The target is a bacterial NAD kinase.

Target sequence: MIKKIGIIAKTQHIKAGESLKELITWLKNRDIEIYLDKETSGIIGEKSQYKRADIPSIVELIIVLGGDGTLLSVARLIEDKDVPILGVNLGVLGFLTEITIGELYPALEKIISGDFTVEDRIMLDACIYREGKIAANYCAFNDVVINRGAIARIVDLEIKINGLYVTTYRSDGLIISTPTGSTAYSLAAGGPIVYPTMNALILSPICPHTLTNRPIVIPDDVKIEINLVTPNEDVLATMDGQVGYSLNYRDTIEIKKAKNTIKLIQAPGKNYYDVLRKKLKWGERL

Starting minibinder sequence: DDVYDDLDDVLDALEAGPTHIEYFMFKKNLETLKKLLEEHGYDVEVLHELEYGNLIGVAMKIRKR

Here is the predicted structure of the unmutated complex.
Amino acid sequence: MIKKIGIIAKTQHIKAGESLKELITWLKNRDIEIYLDKETSGIIGEKSQYKRADIPSIVELIIVLGGDGTLLSVARLIEDKDVPILGVNLGVLGFLTEITIGELYPALEKIISGDFTVEDRIMLDACIYREGKIAANYCAFNDVVINRGAIARIVDLEIKINGLYVTTYRSDGLIISTPTGSTAYSLAAGGPIVYPTMNALILSPICPHTLTNRPIVIPDDVKIEINLVTPNEDVLATMDGQVGYSLNYRDTIEIKKAKNTIKLIQAPGKNYYDVLRKKLKWGERL
Amino acid sequence: DDVYDDLDDVLDALEAGPTHIEYFMFKKNLETLKKLLEEHGYDVEVLHELEYGNLIGVAMKIRKR
């Protein structure tokens, strides 16, 4: 029986206030303790003492009201807390937010009673080394992207997997993607769609200088080492397109599957191929 | 509209401290998002447009002025 629920919502979404008030009332009528972060409580003119990062440690389930981007930011805050996430869209279907507001309350009746299943999704752990020391550590749900600015020279990225030299990408950049992220930047760069529960990672070069630098799918139980081996300025590592870190010449980025997974609550009556058809327009004729 | 979802994501990411980020989206709302970001005091530089069937993916670098 779920008793403590966090709600995290988009701050700029004009419809979020009405939906949030309705959801809060519905949950309170069922004796559910509700925890809002500061930004979400602000949507309805209320105060909260909790930062968004505090929510995973105090609740048993998180409802995300918004789009995939909001869910990505919440996923990066879960760490080792083992809290399932329910993604709810406010009118625009997402890959991670399949349930509409109209579908939410019947699903919540089942979820509160413990009648739900989750799908485990892998995360990436990215550790950046500079001069032999850890400079930064991040996680990502979709991808880690290393990219140059528009004016900068093409970068050389030396890749090792489990200590074995693979290649040196000479390109605009490189995407390291989870299966979940295979429908985001990696897809546009020519990578394959990978079903989200597969134990795989995708390396997708961005505008590579050679034809041999095709995307590659590898097992998810490897350690990927990426060395910036040209003295380029204006090179950025970006996690999920939302968190950035400036790279220096000779920095090493170490990427592996994170220890935790993200537990996504399964939407009743929805399947991944329905989302692919809607989002990527598969099967459309006329 | 999903353009405001994208706007929120970018603003949240830049508030966290980096001088710039790279943001990826499919192109549908690009011009609207770019206008909104510029109104909020950000510069937007399109890095790549990449085609996948009839969809166009766009990566952009966003920085505070």

All structures and changes in binding described here come from computation, not measurement.

## Candidate 1: positions 8 and 9

Mutating D to T at position 8 and D to Q at position 9 is computed to be unfavorable. In the starting binder's helix, D8 hydrogen-bonds to the backbone of target T11 and Q12, and D9 forms a salt bridge with target K10. The candidate cannot be placed reliably, so loss of these interactions is only a plausible cause. The starting design stays.

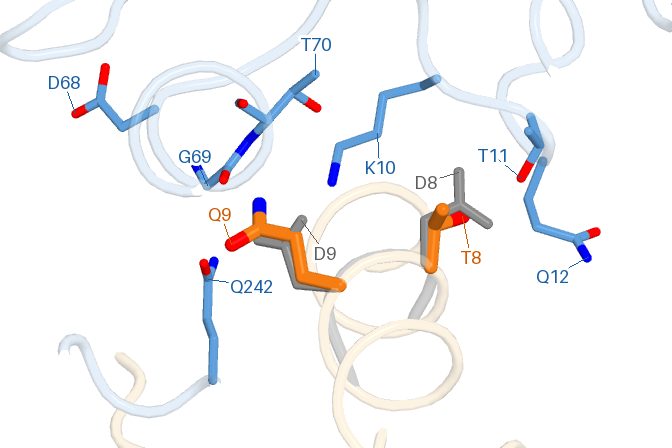
D to T at 8 and D to Q at 9, overlaid on the earlier pose near target K10 and Q12, with old side chains gray, new ones orange and target residues blue. Each close-up shows one of several predicted models, with close polar atoms joined by dashes; only those that persist from model to model count as bonds in the text.

## Candidate 2: positions 22 and 48

Together, E to T at position 22 and H to Q at position 48 are computed to be strongly favorable. On the first strand, E22 hydrogen-bonds to target N147 and Y185, whereas the shorter T22 rests against Y185 and pairs its backbone with that of target G241. On the second strand, Q48 keeps the histidine's hydrogen bond to N147 and adds one to Y185.

Threonine suits a strand, and glutamine may take over the glutamate's polar role. The pose also shifts, and neither mutation can be credited alone. Both carry forward.

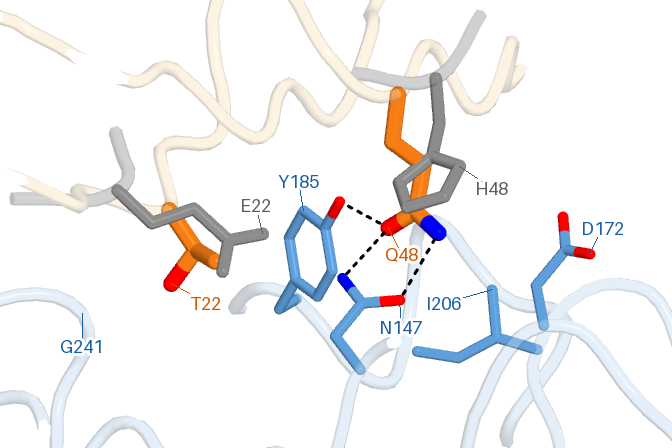
E to T at 22 and H to Q at 48 near target N147, Y185 and G241, with the old binder overlaid on the new pose.

## Candidate 3: positions 23 and 48

Against the new best design so far, Y to L at position 23 with Q to F at position 48 is computed to be strongly unfavorable. Binder residue 23 only grazes target Y185 in either form. F48 lies against target N147, Y185 and I206 but cannot make glutamine's hydrogen bonds, which probably accounts for the cost. Neither mutation is kept.

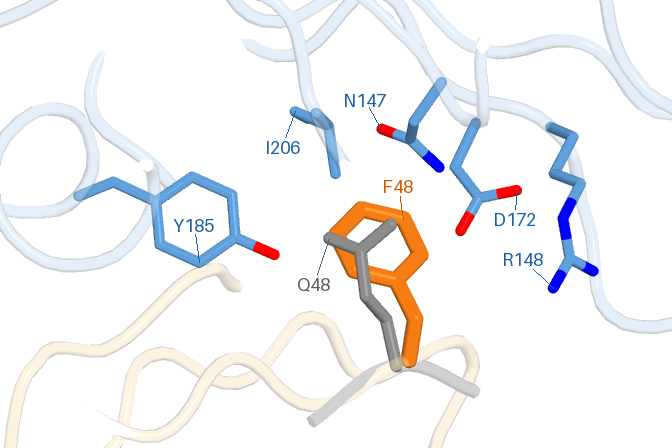
Q to F at 48 among target N147, Y185 and I206.

## Candidate 4: positions 16 and 61

A to E at position 16 plus K to R at position 61 is computed to be favorable. Neither old residue has a steady target contact in the best design so far. E16, on the helix, just brushes target Q242, while R61, on the third strand, forms a salt bridge with target D234. Arginine's broad charged group may hold that loop carboxylate more consistently than lysine does. The pair is retained.

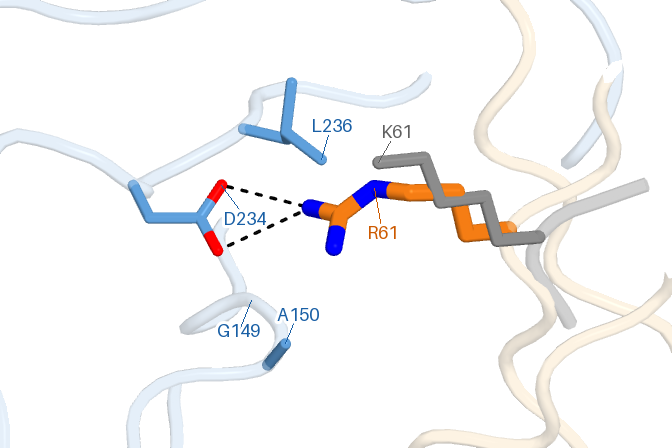
K to R at 61 beside target D234 and L236.

## Candidate 5: positions 9 and 50

Changing D to N at position 9 and L to A at position 50 is computed to be strongly unfavorable. Binder D9 makes only glancing contact here, but L50, on the second strand, nestles among target Y185, A188, A189 and I206. Alanine would likely leave that hydrophobic patch underfilled, although there is no dependable pose to confirm it. Both mutations are dropped.

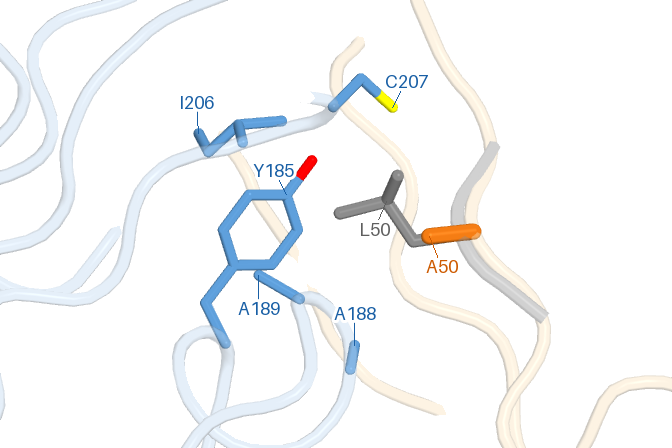
L to A at 50, overlaid on the earlier pose near target Y185, A188, A189 and I206.

## Candidate 6: positions 8 and 61

The combination of D to Y at position 8 and R to Y at position 61 is computed to be roughly neutral. Y8 keeps contact with target K10 and Q12 and extends to H13, while Y61 gives up the salt bridge to target D234. Binder D12 also gains a hydrogen bond to target T70. Gains and losses may cancel, and the best design so far is unchanged.

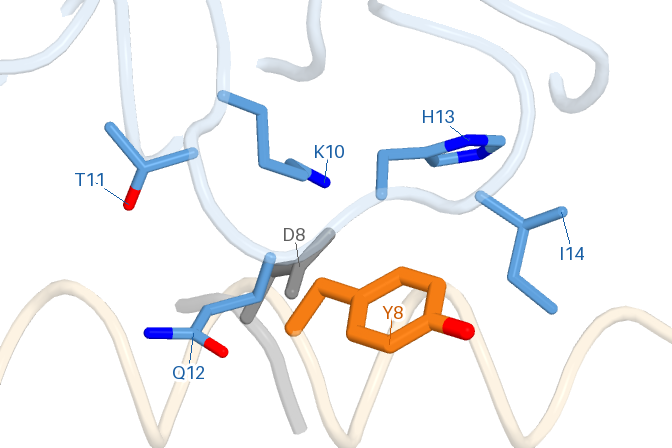
D to Y at 8 beside target K10, Q12 and H13.

## Candidate 7: positions 5 and 59

With D to F at position 5 and A to W at position 59, the result is computed to be strongly unfavorable. Beforehand, helix residue D5 touches target V92, and A59, on the third strand, lightly meets target N147 and Y185. Tryptophan could crowd that narrow space, but the candidate's placement is too uncertain to assign a cause. It is set aside.

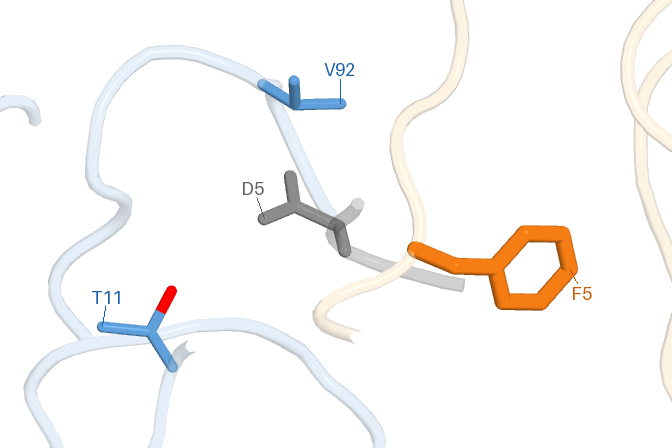
D to F at 5, overlaid on the earlier pose near target T11 and V92.

## Candidate 8: positions 11 and 24

L to T at position 11, paired with F to Y at position 24, is computed to be strongly unfavorable. On the first strand, F24 sits against target T183, A184, L187 and A188; Y24 retains only L187 of these and reaches L280. On the helix, residue 11 trades contact with target Q12 for a backbone hydrogen bond to K10.

The binder shifts, losing contacts that include T22's backbone bond to target G241. The added hydroxyl may fit poorly on this largely nonpolar surface, though its effect is not isolated. Neither mutation carries forward.

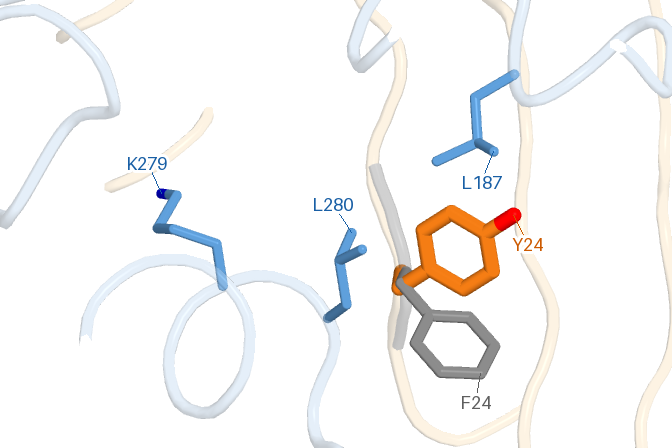
F to Y at 24 near target L187, K279 and L280, with the old binder overlaid on the new pose.

## Candidate 9: positions 47 and 48

Mutating L to Q at position 47 and Q to R at position 48 is computed to be unfavorable. Q47 keeps leucine's contact with target A150 but loses G149. R48 still hydrogen-bonds to target N147, and adds a salt bridge with D172 and a bond to the R148 backbone. However, it loses the Y185 hydrogen bond and approaches R148's positive charge, which may outweigh those gains. The pair is not kept.

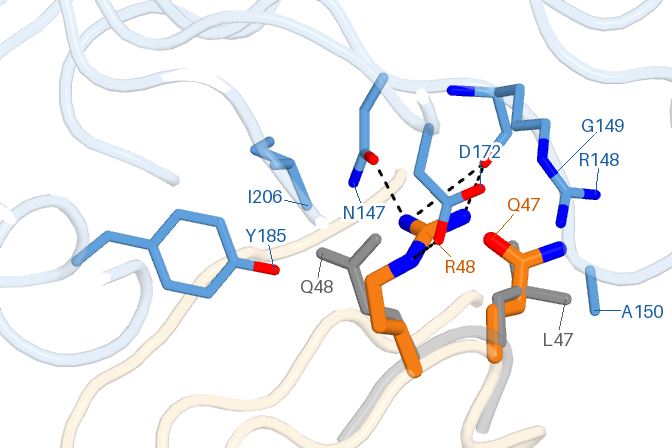
L to Q at 47 and Q to R at 48 near target N147, R148, A150 and D172.

## Candidate 10: positions 11 and 15

L to M at position 11 and E to P at position 15 are computed to make little difference. M11 touches target Q12 more lightly than leucine does, and binder residue 15 has no steady partner in either form. Proline usually disrupts a helix, so its tolerance may reflect a location near the helix end. The best design so far stands.

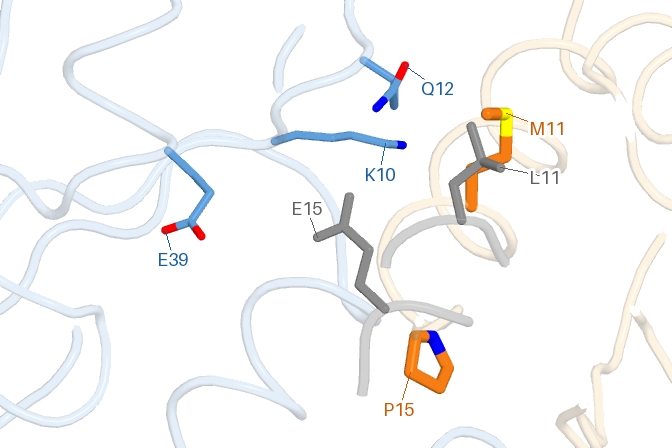
L to M at 11 and E to P at 15 near target K10, Q12 and E39.

## Candidate 11: positions 5 and 22

The pairing of D to Y at position 5 with T to M at position 22 is computed to be strongly unfavorable. Y5 loses contact with target V92. M22 touches target Y185 and G241 but lacks threonine's backbone hydrogen bond, and binder Q48 loses its bonds to N147 and Y185. The longer methionine may disturb this whole polar arrangement. Both mutations are discarded.

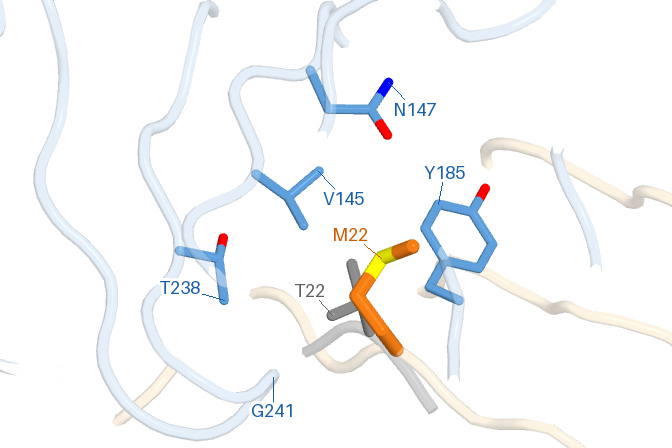
T to M at 22 among target N147, Y185 and G241.

## Candidate 12: positions 18 and 57

Changing P to I at position 18 and G to D at position 57 is computed to be strongly unfavorable. Loop residue P18 skims target G244, and G57, on the third strand, lies just within reach of target Y185 and A188. No trustworthy pose emerges, but aspartate would plausibly force bulk and charge against the hydrophobic patch. Neither is retained.

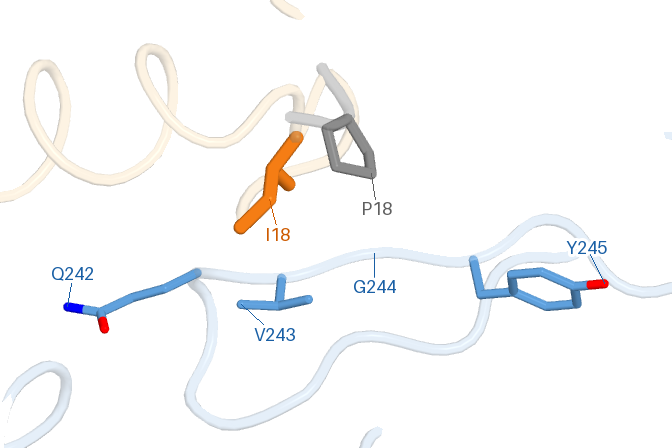
P to I at 18, overlaid on the earlier pose near target Q242, G244 and Y245.

## Candidate 13: positions 20 and 58

H to F at position 20 with V to L at position 58 is computed to be strongly unfavorable. On the first strand, H20 rests on target L236 and hydrogen-bonds to T238. F20 spreads across N147, L236, A237 and T238 without that bond, while binder residue 58 remains marginal to the interface. Wider contact may not repay a lost polar partner, though leucine could also suit the third strand less well. The candidate is dropped.

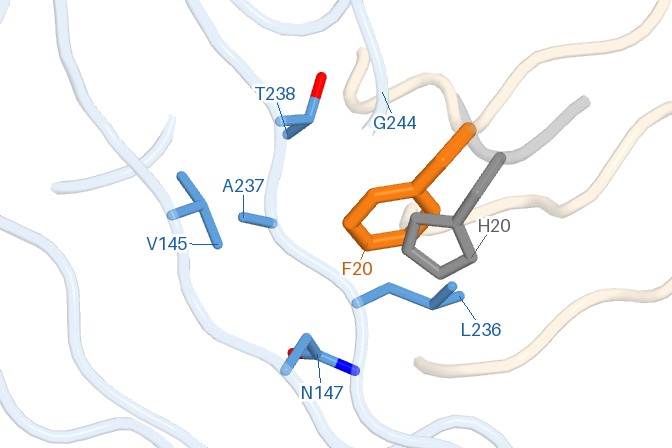
H to F at 20 beside target N147, L236 and T238.

## Candidate 14: positions 12 and 18

Together, D to E at position 12 and P to A at position 18 are computed to be favorable. In the best design so far, D12 only grazes target K10 and T70; E12 forms a salt bridge with target R52, probably helped by its extra length. Binder residue 18 exchanges a faint contact with target G244 for one with Q242. The salt bridge is the likelier contributor, and both mutations carry forward.

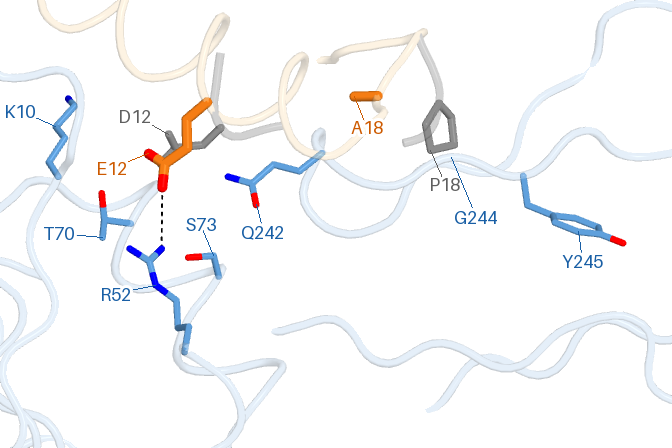
D to E at 12 and P to A at 18 near target R52, T70, Q242 and G244.

## Candidate 15: positions 15 and 59

E to D at position 15 plus A to F at position 59 is computed to be strongly unfavorable. D15 touches target K10 and Q12 but lacks the hydrogen bond that E15 now makes to Q12. F59 presses against target Y185, the pose moves, and binder R61 loses its salt bridge to D234. The large ring may displace the sheet. Neither mutation is kept.

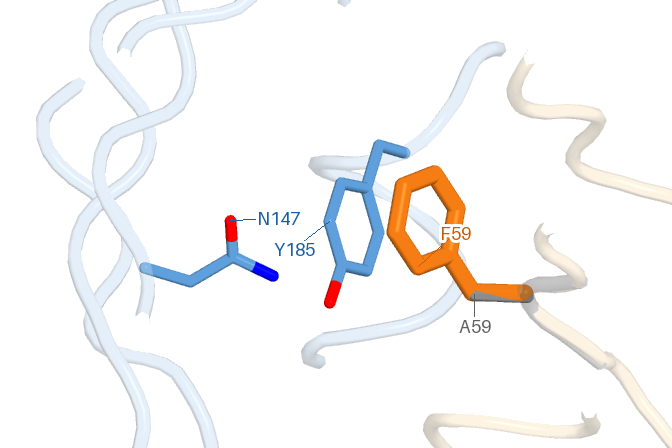
A to F at 59 near target N147 and Y185, with the old binder overlaid on the new pose.

## The resulting design and the target's preferences

Candidate 14 is the best overall and is computed to be strongly favorable relative to the start, with a confidently predicted interface. It carries the new residues E12, E16, A18, T22, Q48 and R61.

Final sequence: DDVYDDLDDVLEALEEGATHITYFMFKKNLETLKKLLEEHGYDVEVLQELEYGNLIGVAMRIRKR

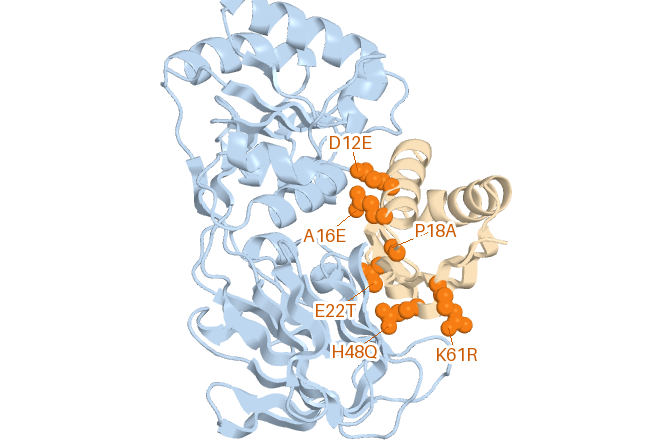
The final complex, with the target pale blue, the binder pale orange and side chains that differ from the start as orange spheres.

Because mutations come in pairs, preferences at single positions remain inferences. The predictions favor a binder sheet that covers the target's A184 to A189 patch with hydrophobic side chains: F24 and L50, with Y52 alongside. Next to these they favor well-fitted polar residues: a compact T22 whose backbone meets target G241, a neutral Q48 bonding to N147 and Y185, and H20 beside L236 and T238.

At the edges, the predictions favor complementary charges, with binder D9 facing target K10, E12 facing R52 and R61 facing D234. Binder positions 11 and 15 appear to tolerate some change.

The predictions argue against shrinking binder L50, adding a hydroxyl at 24, lengthening 22, or replacing the polar side chains at 20 and 48 with phenylalanine. They also favor keeping positions 57 and 59 small, where the sheet passes close to target Y185.